A binder at this site has to cover a greasy helical patch of phenylalanine and isoleucine while also accommodating the lysines, acidic side chains and polar backbone around it. Burying the patch releases water, but any polar group buried along with it needs a new partner. The target is a predicted transcriptional regulator from Bacillota, and the binder is a 124-residue nanobody. All structures and binding effects described here are computed, and none has been measured.

Target sequence: MAVTYKKLFHILIDRGITNAELMERAGFSANIITRIKHDHYISLDSIEKICKTLNCGVDDILEFTDEEK

Starting nanobody: QVQLVESGGGLVQPGGSLRLSCVASGFTIEGNENVLIGWFRQAPGKEREGLSLIKGDSDYPTSYSDSVKGRFTISRDNAKNTVYLQMNSLKPEDTAVYYCVAMLWDGYDSYIYWGQGTQVTVSS

Predicted structure:
Amino acid sequence: MAVTYKKLFHILIDRGITNAELMERAGFSANIITRIKHDHYISLDSIEKICKTLNCGVDDILEFTDEEK
Amino acid sequence: QVQLVESGGGLVQPGGSLRLSCVASGFTIEGNENVLIGWFRQAPGKEREGLSLIKGDSDYPTSYSDSVKGRFTISRDNAKNTVYLQMNSLKPEDTAVYYCVAMLWDGYDSYIYWGQGTQVTVSS
């Protein structure tokens, strides 16, 4: 695994935004939420939607890793 | 019912150490892919800051906030259903209320739970 979205969850927790609420506001499917939960790659389009919804940068929601561990 | 109970806060001198504990009830941390649990803090007059989170099914924490990286360590004791925050090399700017927080997933939904907070004061 070469990516983690744990930084996204810091923001969601701080702002009290649920996964369902993020999906609705950003306009992406439950499949994207599932991929985020498991630290899988998602489309750049999905990343853009998240960043615009949260008014933040890409480096605020994800981090690249050498491997998951 | 979900509860998070923090303990271990107090007064400590600069350069000192403290270990905070968060006992979770109402859910199991060990091996649970639906649990993300960890620590936030809020200093007087400042915005709340996320420190680190750890998943129930991983031994590896999230990246730490830059302000505490290298000084603070999150860990857990699965047998006690507890997460810890080991705080070393404490500075006056670490003075804050420290909160345990958990995000629990139910399908694609999530629920966010906060502990009551424990005060940490770093002062001469």

Numbering runs sequentially along each chain and follows no antibody scheme. Each variant is built from and compared with the template, the best design so far. Initially this is the starting nanobody, which uses framework residues as well as its three CDR loops to cover target F9, H10 and I13 and their surroundings.

The first variant, L53V/Y60I, alters two CDR2 residues: L53 rests against target F9, H10 and I13, and Y60 against target K69. It comes out behind in the prediction. V53 reaches only H10, while I60 makes a backbone hydrogen bond to target K6. The shorter valine probably leaves the hydrophobic patch less well covered, although either swap could contribute.

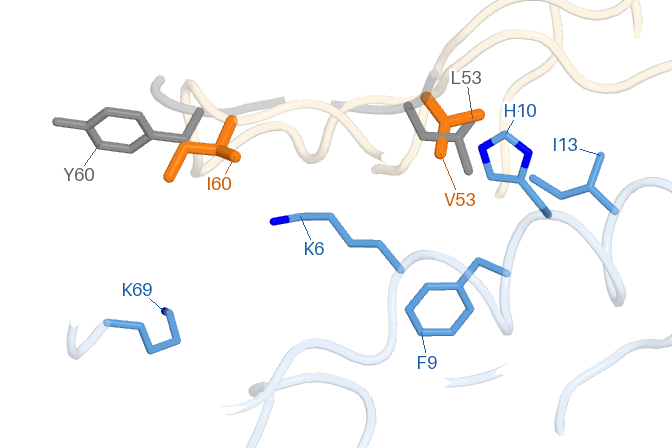
L53V/Y60I near target K6, F9, H10, I13 and K69, with old side chains gray, new ones orange and target residues blue. Here and below, any dashes link polar atoms that lie close in one sampled model; some don't hold up in repeat predictions, and the text doesn't count them.

L53N/W105Q puts amides in place of that leucine and of CDR3 W105, which contacts target F9, N19, I33 and K37. The prediction places it behind the template. No reliable pose emerges, so its contacts are unknown, but both swaps remove nonpolar surface that had covered F9.

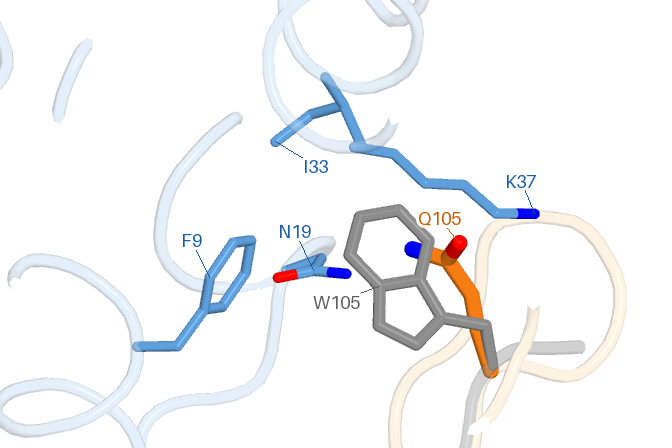
W105Q overlaid on the template's pose, with target F9, N19, I33 and K37.

Y108T replaces a CDR3 tyrosine that touches target A30 and hydrogen-bonds through its backbone to target N19. This variant comes out about level, and the template stays. T108 still touches A30, but the hydrogen bond disappears, as do the contacts of binder W105 with target N19 and I33. The large ring at 108 appears dispensable.

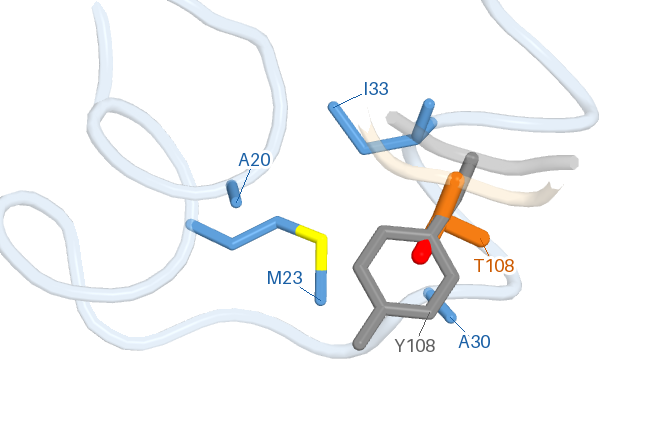
Y108T beside target A20, M23, A30 and I33.

In E33P/T62V, the outgoing CDR1 glutamate grazes target K37 and H38, and the CDR2 threonine lies against target K6. The prediction is essentially unchanged. P33 and V62 only brush K37 and K6, respectively, while binder K55 gains a salt bridge to target D39. Small gains and losses may cancel.

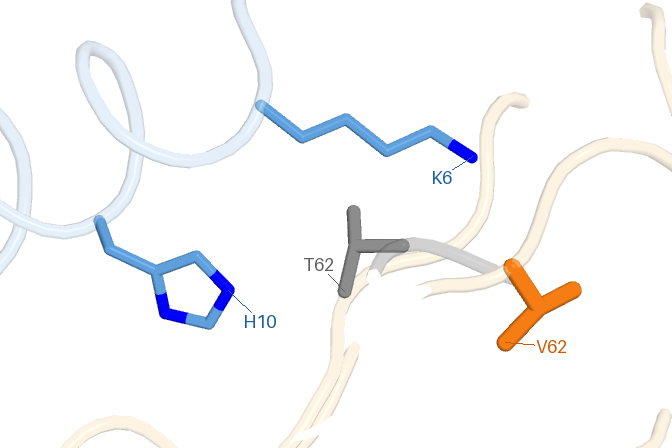
T62V beside target K6 and H10.

L53F/Y60R exchanges the leucine over target F9, H10 and I13 for an aromatic ring, and the tyrosine on target K69 for a cation. It falls far behind in the prediction, with no dependable pose. The ring may crowd the helix, and the arginine may be repelled by nearby lysines.

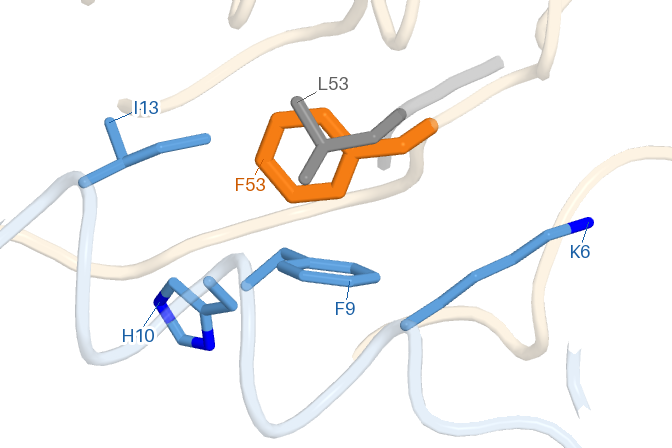
L53F with target K6, F9, H10 and I13.

Y60V/P61A replaces the same tyrosine and its neighboring proline, which only skims target K6. Variant and template finish roughly even. V60 has no persistent target contact and A61 still skims K6, suggesting that the contact with target K69 contributes little.

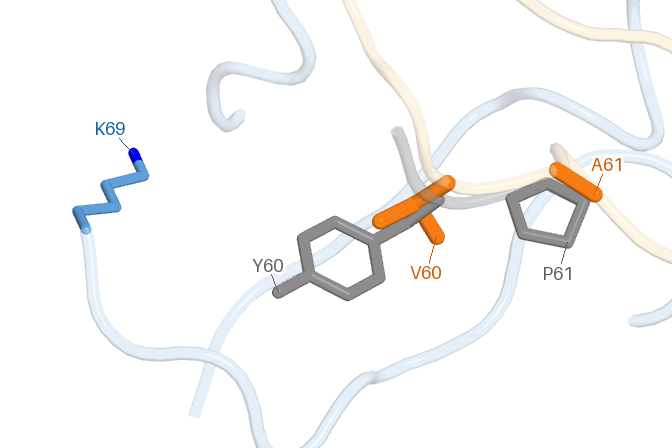
Y60V/P61A near target K69.

N34D/W105F changes a CDR1 asparagine hydrogen-bonded to target K37, along with the tryptophan on target F9, N19, I33 and K37. The predicted result is a near tie, and neither swap is kept. D34 forms a salt bridge with K37, while F105 retains only F9 and K37. The charge pair could offset lost packing, or both swaps could be neutral here.

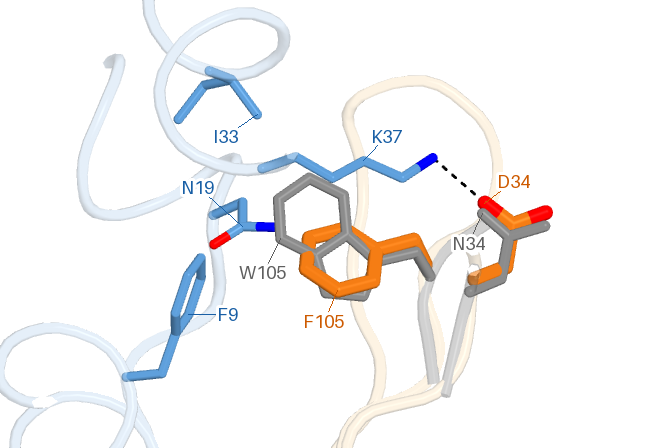
N34D/W105F with target F9, N19, I33 and K37.

L53Q changes only the leucine covering target F9, H10 and I13. It comes out far behind in the prediction and cannot be placed with confidence. This loss belongs to position 53 alone, probably because an amide gives up water there without finding good hydrogen-bond partners.

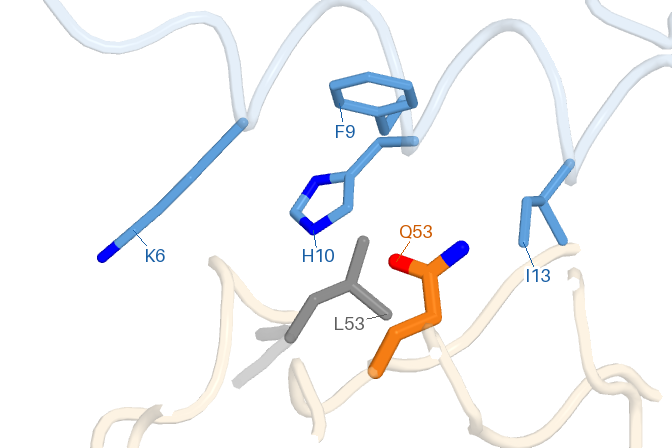
L53Q with target K6, F9, H10 and I13.

L53F/Y60V pairs phenylalanine at that same helix-facing position with valine in place of the tyrosine on target K69. The prediction leaves it far behind, without a trustworthy pose. Since Y60V is tolerated alongside P61A, phenylalanine is the likelier cause, implying that shape matters at 53 as well as hydrophobicity.

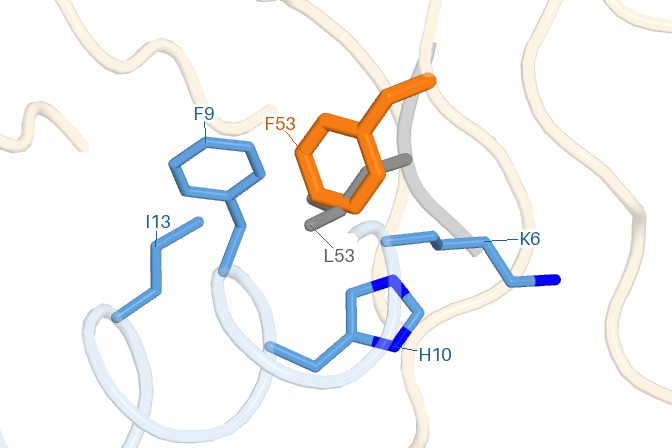
The L53F swap of L53F/Y60V, with target K6, F9, H10 and I13.

M103Y/Y108H alters two CDR3 residues: the methionine lies on target F9 and I13, and the tyrosine contacts target A30 and N19. This variant comes out far ahead in the prediction and becomes the template. Y103 packs against target F9, L12, I13 and N19, and hydrogen-bonds to the backbone of target I17 and N19 and to the N19 side chain. H108 keeps only A30. Elsewhere, binder E33 gains a salt bridge to target K37, and binder W105 loses target N19 and I33. Tyrosine plausibly suits this spot because its ring covers the patch while its hydroxyl satisfies the polar edge, though this variant cannot apportion credit between the swaps.

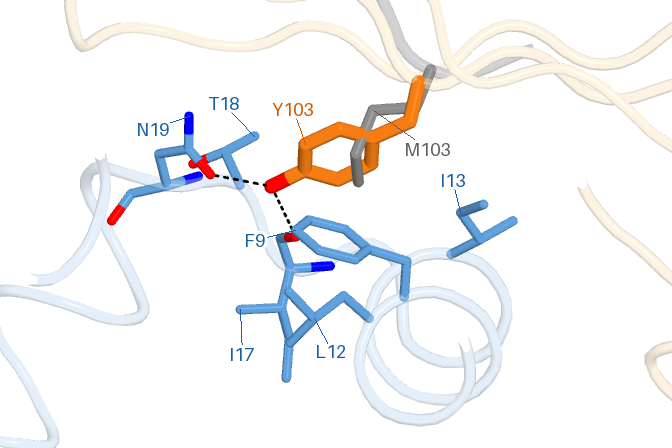
M103Y among target F9, L12, I13, I17, T18 and N19.

Y103M/W105F takes that tyrosine out of its network and shrinks the tryptophan, now on target F9 and K37. It lands far behind the new template in the prediction. M103 touches only target F9 and I13, and the salt bridge from binder E33 is lost, although F105 adds target N19 and binder H108 adds target M23. Because H108 is still present, the loss points toward Y103 as the source of the earlier gain.

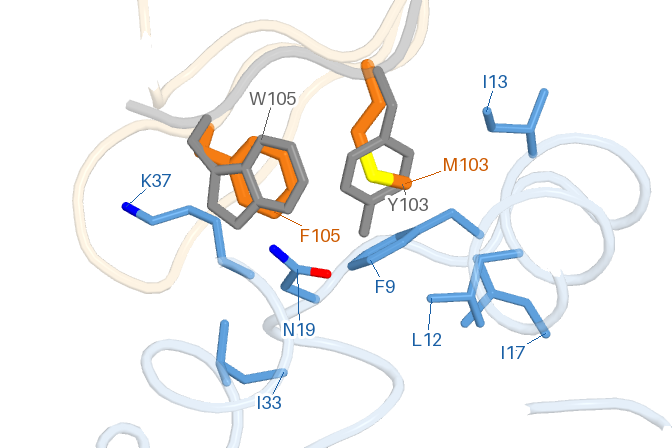
Y103M/W105F with target F9, L12, I13, N19 and K37.

Y103F/I112L removes the hydroxyl that bonds to target I17 and N19, and rebranches a CDR3 residue lying on target I13 and G16. In the prediction it trails by a wide margin, and its pose is uncertain. Lost hydrogen bonds are a reasonable explanation, but I112L may share the responsibility.

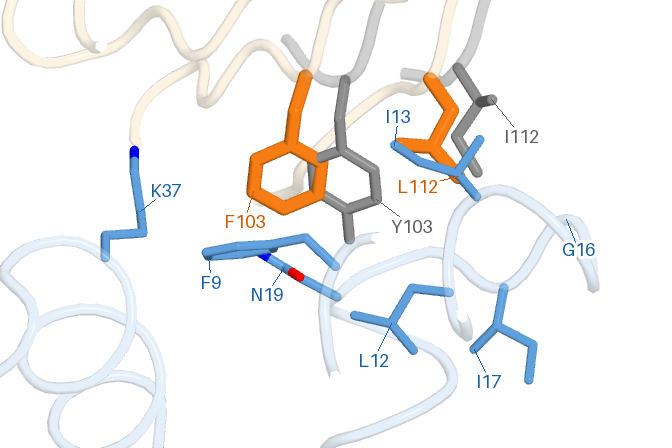
Y103F/I112L with target F9, I13, G16, I17 and N19.

I54Q replaces a CDR2 isoleucine in marginal contact with target K6. It comes out about even and is not carried forward. Q54 makes no lasting target contact, and the hydrogen bond from binder S63 to target E63 disappears, so neither interaction seems essential.

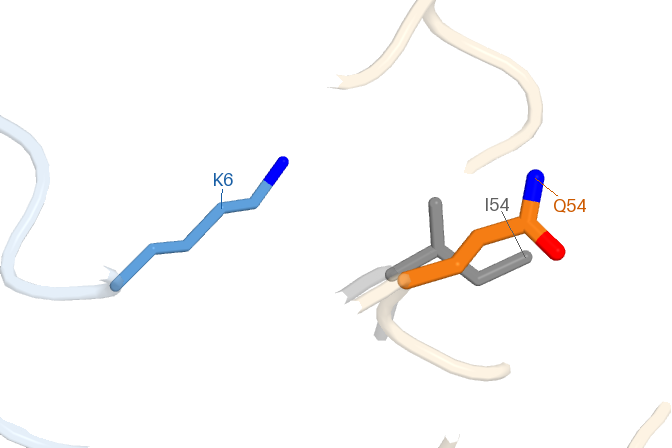
I54Q near target K6.

K55V shortens a CDR2 lysine that hydrogen-bonds to the backbone of target K37. The prediction puts it behind. V55 settles against target K6, and binder W105 regains target N19 and I33. This extra packing apparently cannot replace a long side chain that delivers a hydrogen-bond donor to the backbone.

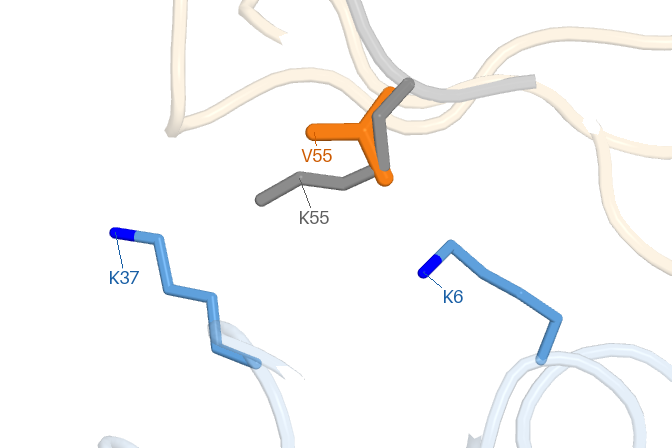
K55V with target K6 and K37.

N34Y/S110Y enlarges two small polar residues: N34 bonds to target K37, and CDR3 S110 sits against target N19 and bonds to its backbone. The variant drops far behind in the prediction and yields no reliable pose. One or both rings may be too bulky for these close polar contacts.

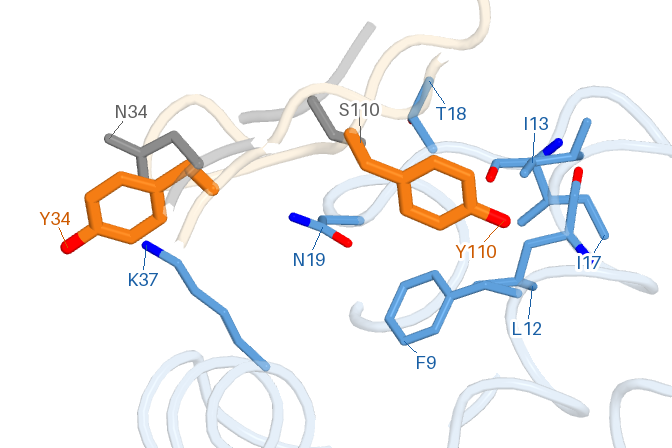
N34Y/S110Y overlaid on the template's pose, with target F9, I13, N19 and K37.

L53W places the largest side chain where leucine meets target F9, H10 and I13. It comes out far behind in the prediction. The pose is unresolved, but crowding would fit both this result and those with phenylalanine.

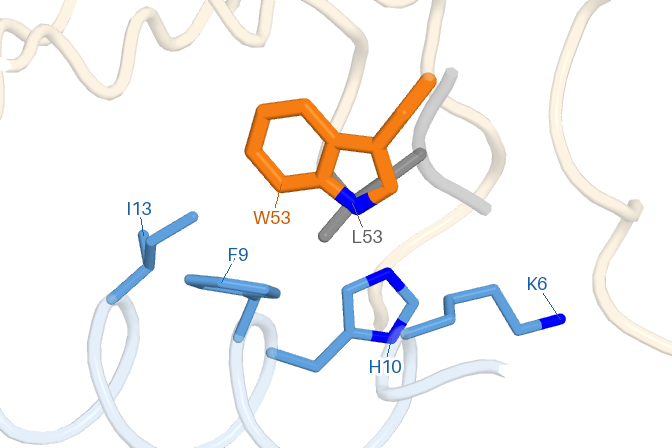
L53W with target K6, F9, H10 and I13.

W105F, by itself, trims the ring lying on target F9 and K37. It comes out ahead in the prediction and becomes the template. F105 keeps both contacts and adds target N19, which also gains a hydrogen bond from the backbone of binder D109. The smaller ring may let CDR3 settle more closely around N19. Earlier variants with this swap show no gain, but they have methionine at 103 and a second swap, so the benefit may depend on context. This design also differs from Y103M/W105F only at 103, which isolates a large predicted advantage for tyrosine.

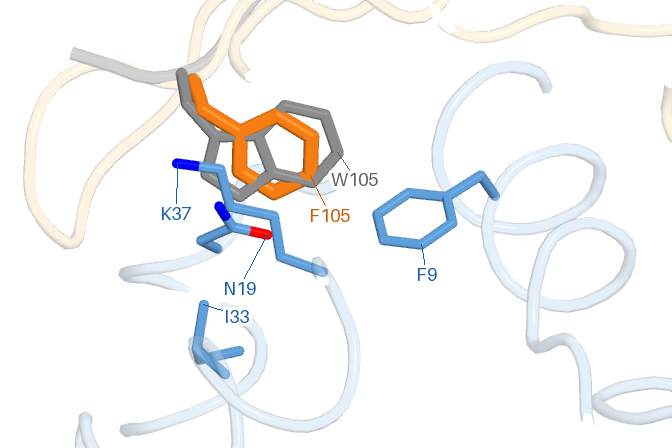
W105F with target F9, N19, I33 and K37.

The best design overall carries M103Y/W105F/Y108H. It comes out far ahead of the starting nanobody in the prediction, and its interface is modelled with confidence.

Final nanobody: QVQLVESGGGLVQPGGSLRLSCVASGFTIEGNENVLIGWFRQAPGKEREGLSLIKGDSDYPTSYSDSVKGRFTISRDNAKNTVYLQMNSLKPEDTAVYYCVAYLFDGHDSYIYWGQGTQVTVSS

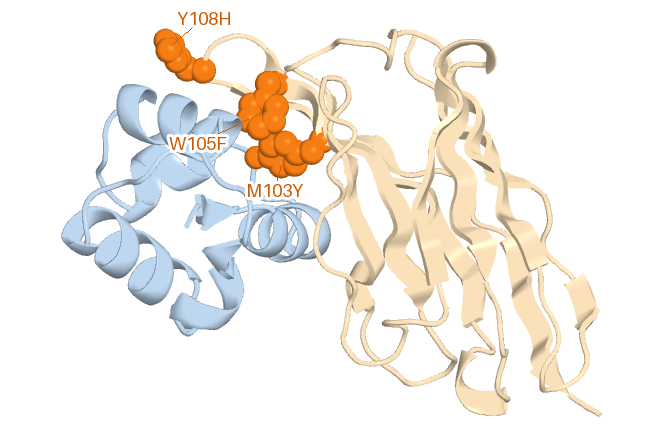
The whole final complex, with the target pale blue, the binder pale orange and the side chains changed by M103Y/W105F/Y108H as orange spheres.

The predictions favor a binder that covers target F9 and I13 with closely fitted side chains and supplies hydrogen bonds around target N19 and K37. On the nanobody, that means leucine at 53, tyrosine at 103 to do both jobs and, alongside that tyrosine, phenylalanine at 105. Binder L36, F40, V101, I112 and W114 complete the modelled hydrophobic cover, and binder R48 pairs with target D14, though none of these is tested alone. At the rim, the predictions support lysine at binder position 55 and, less certainly, small polar residues at 34 and 110. Positions 33, 54, 60 to 62 and 108 appear tolerant of change. The swaps to avoid are those that make 53 smaller, polar or aromatic, take the hydroxyl-bearing ring from 103, remove the donor at 55, or put bulky rings at 34 and 110 together.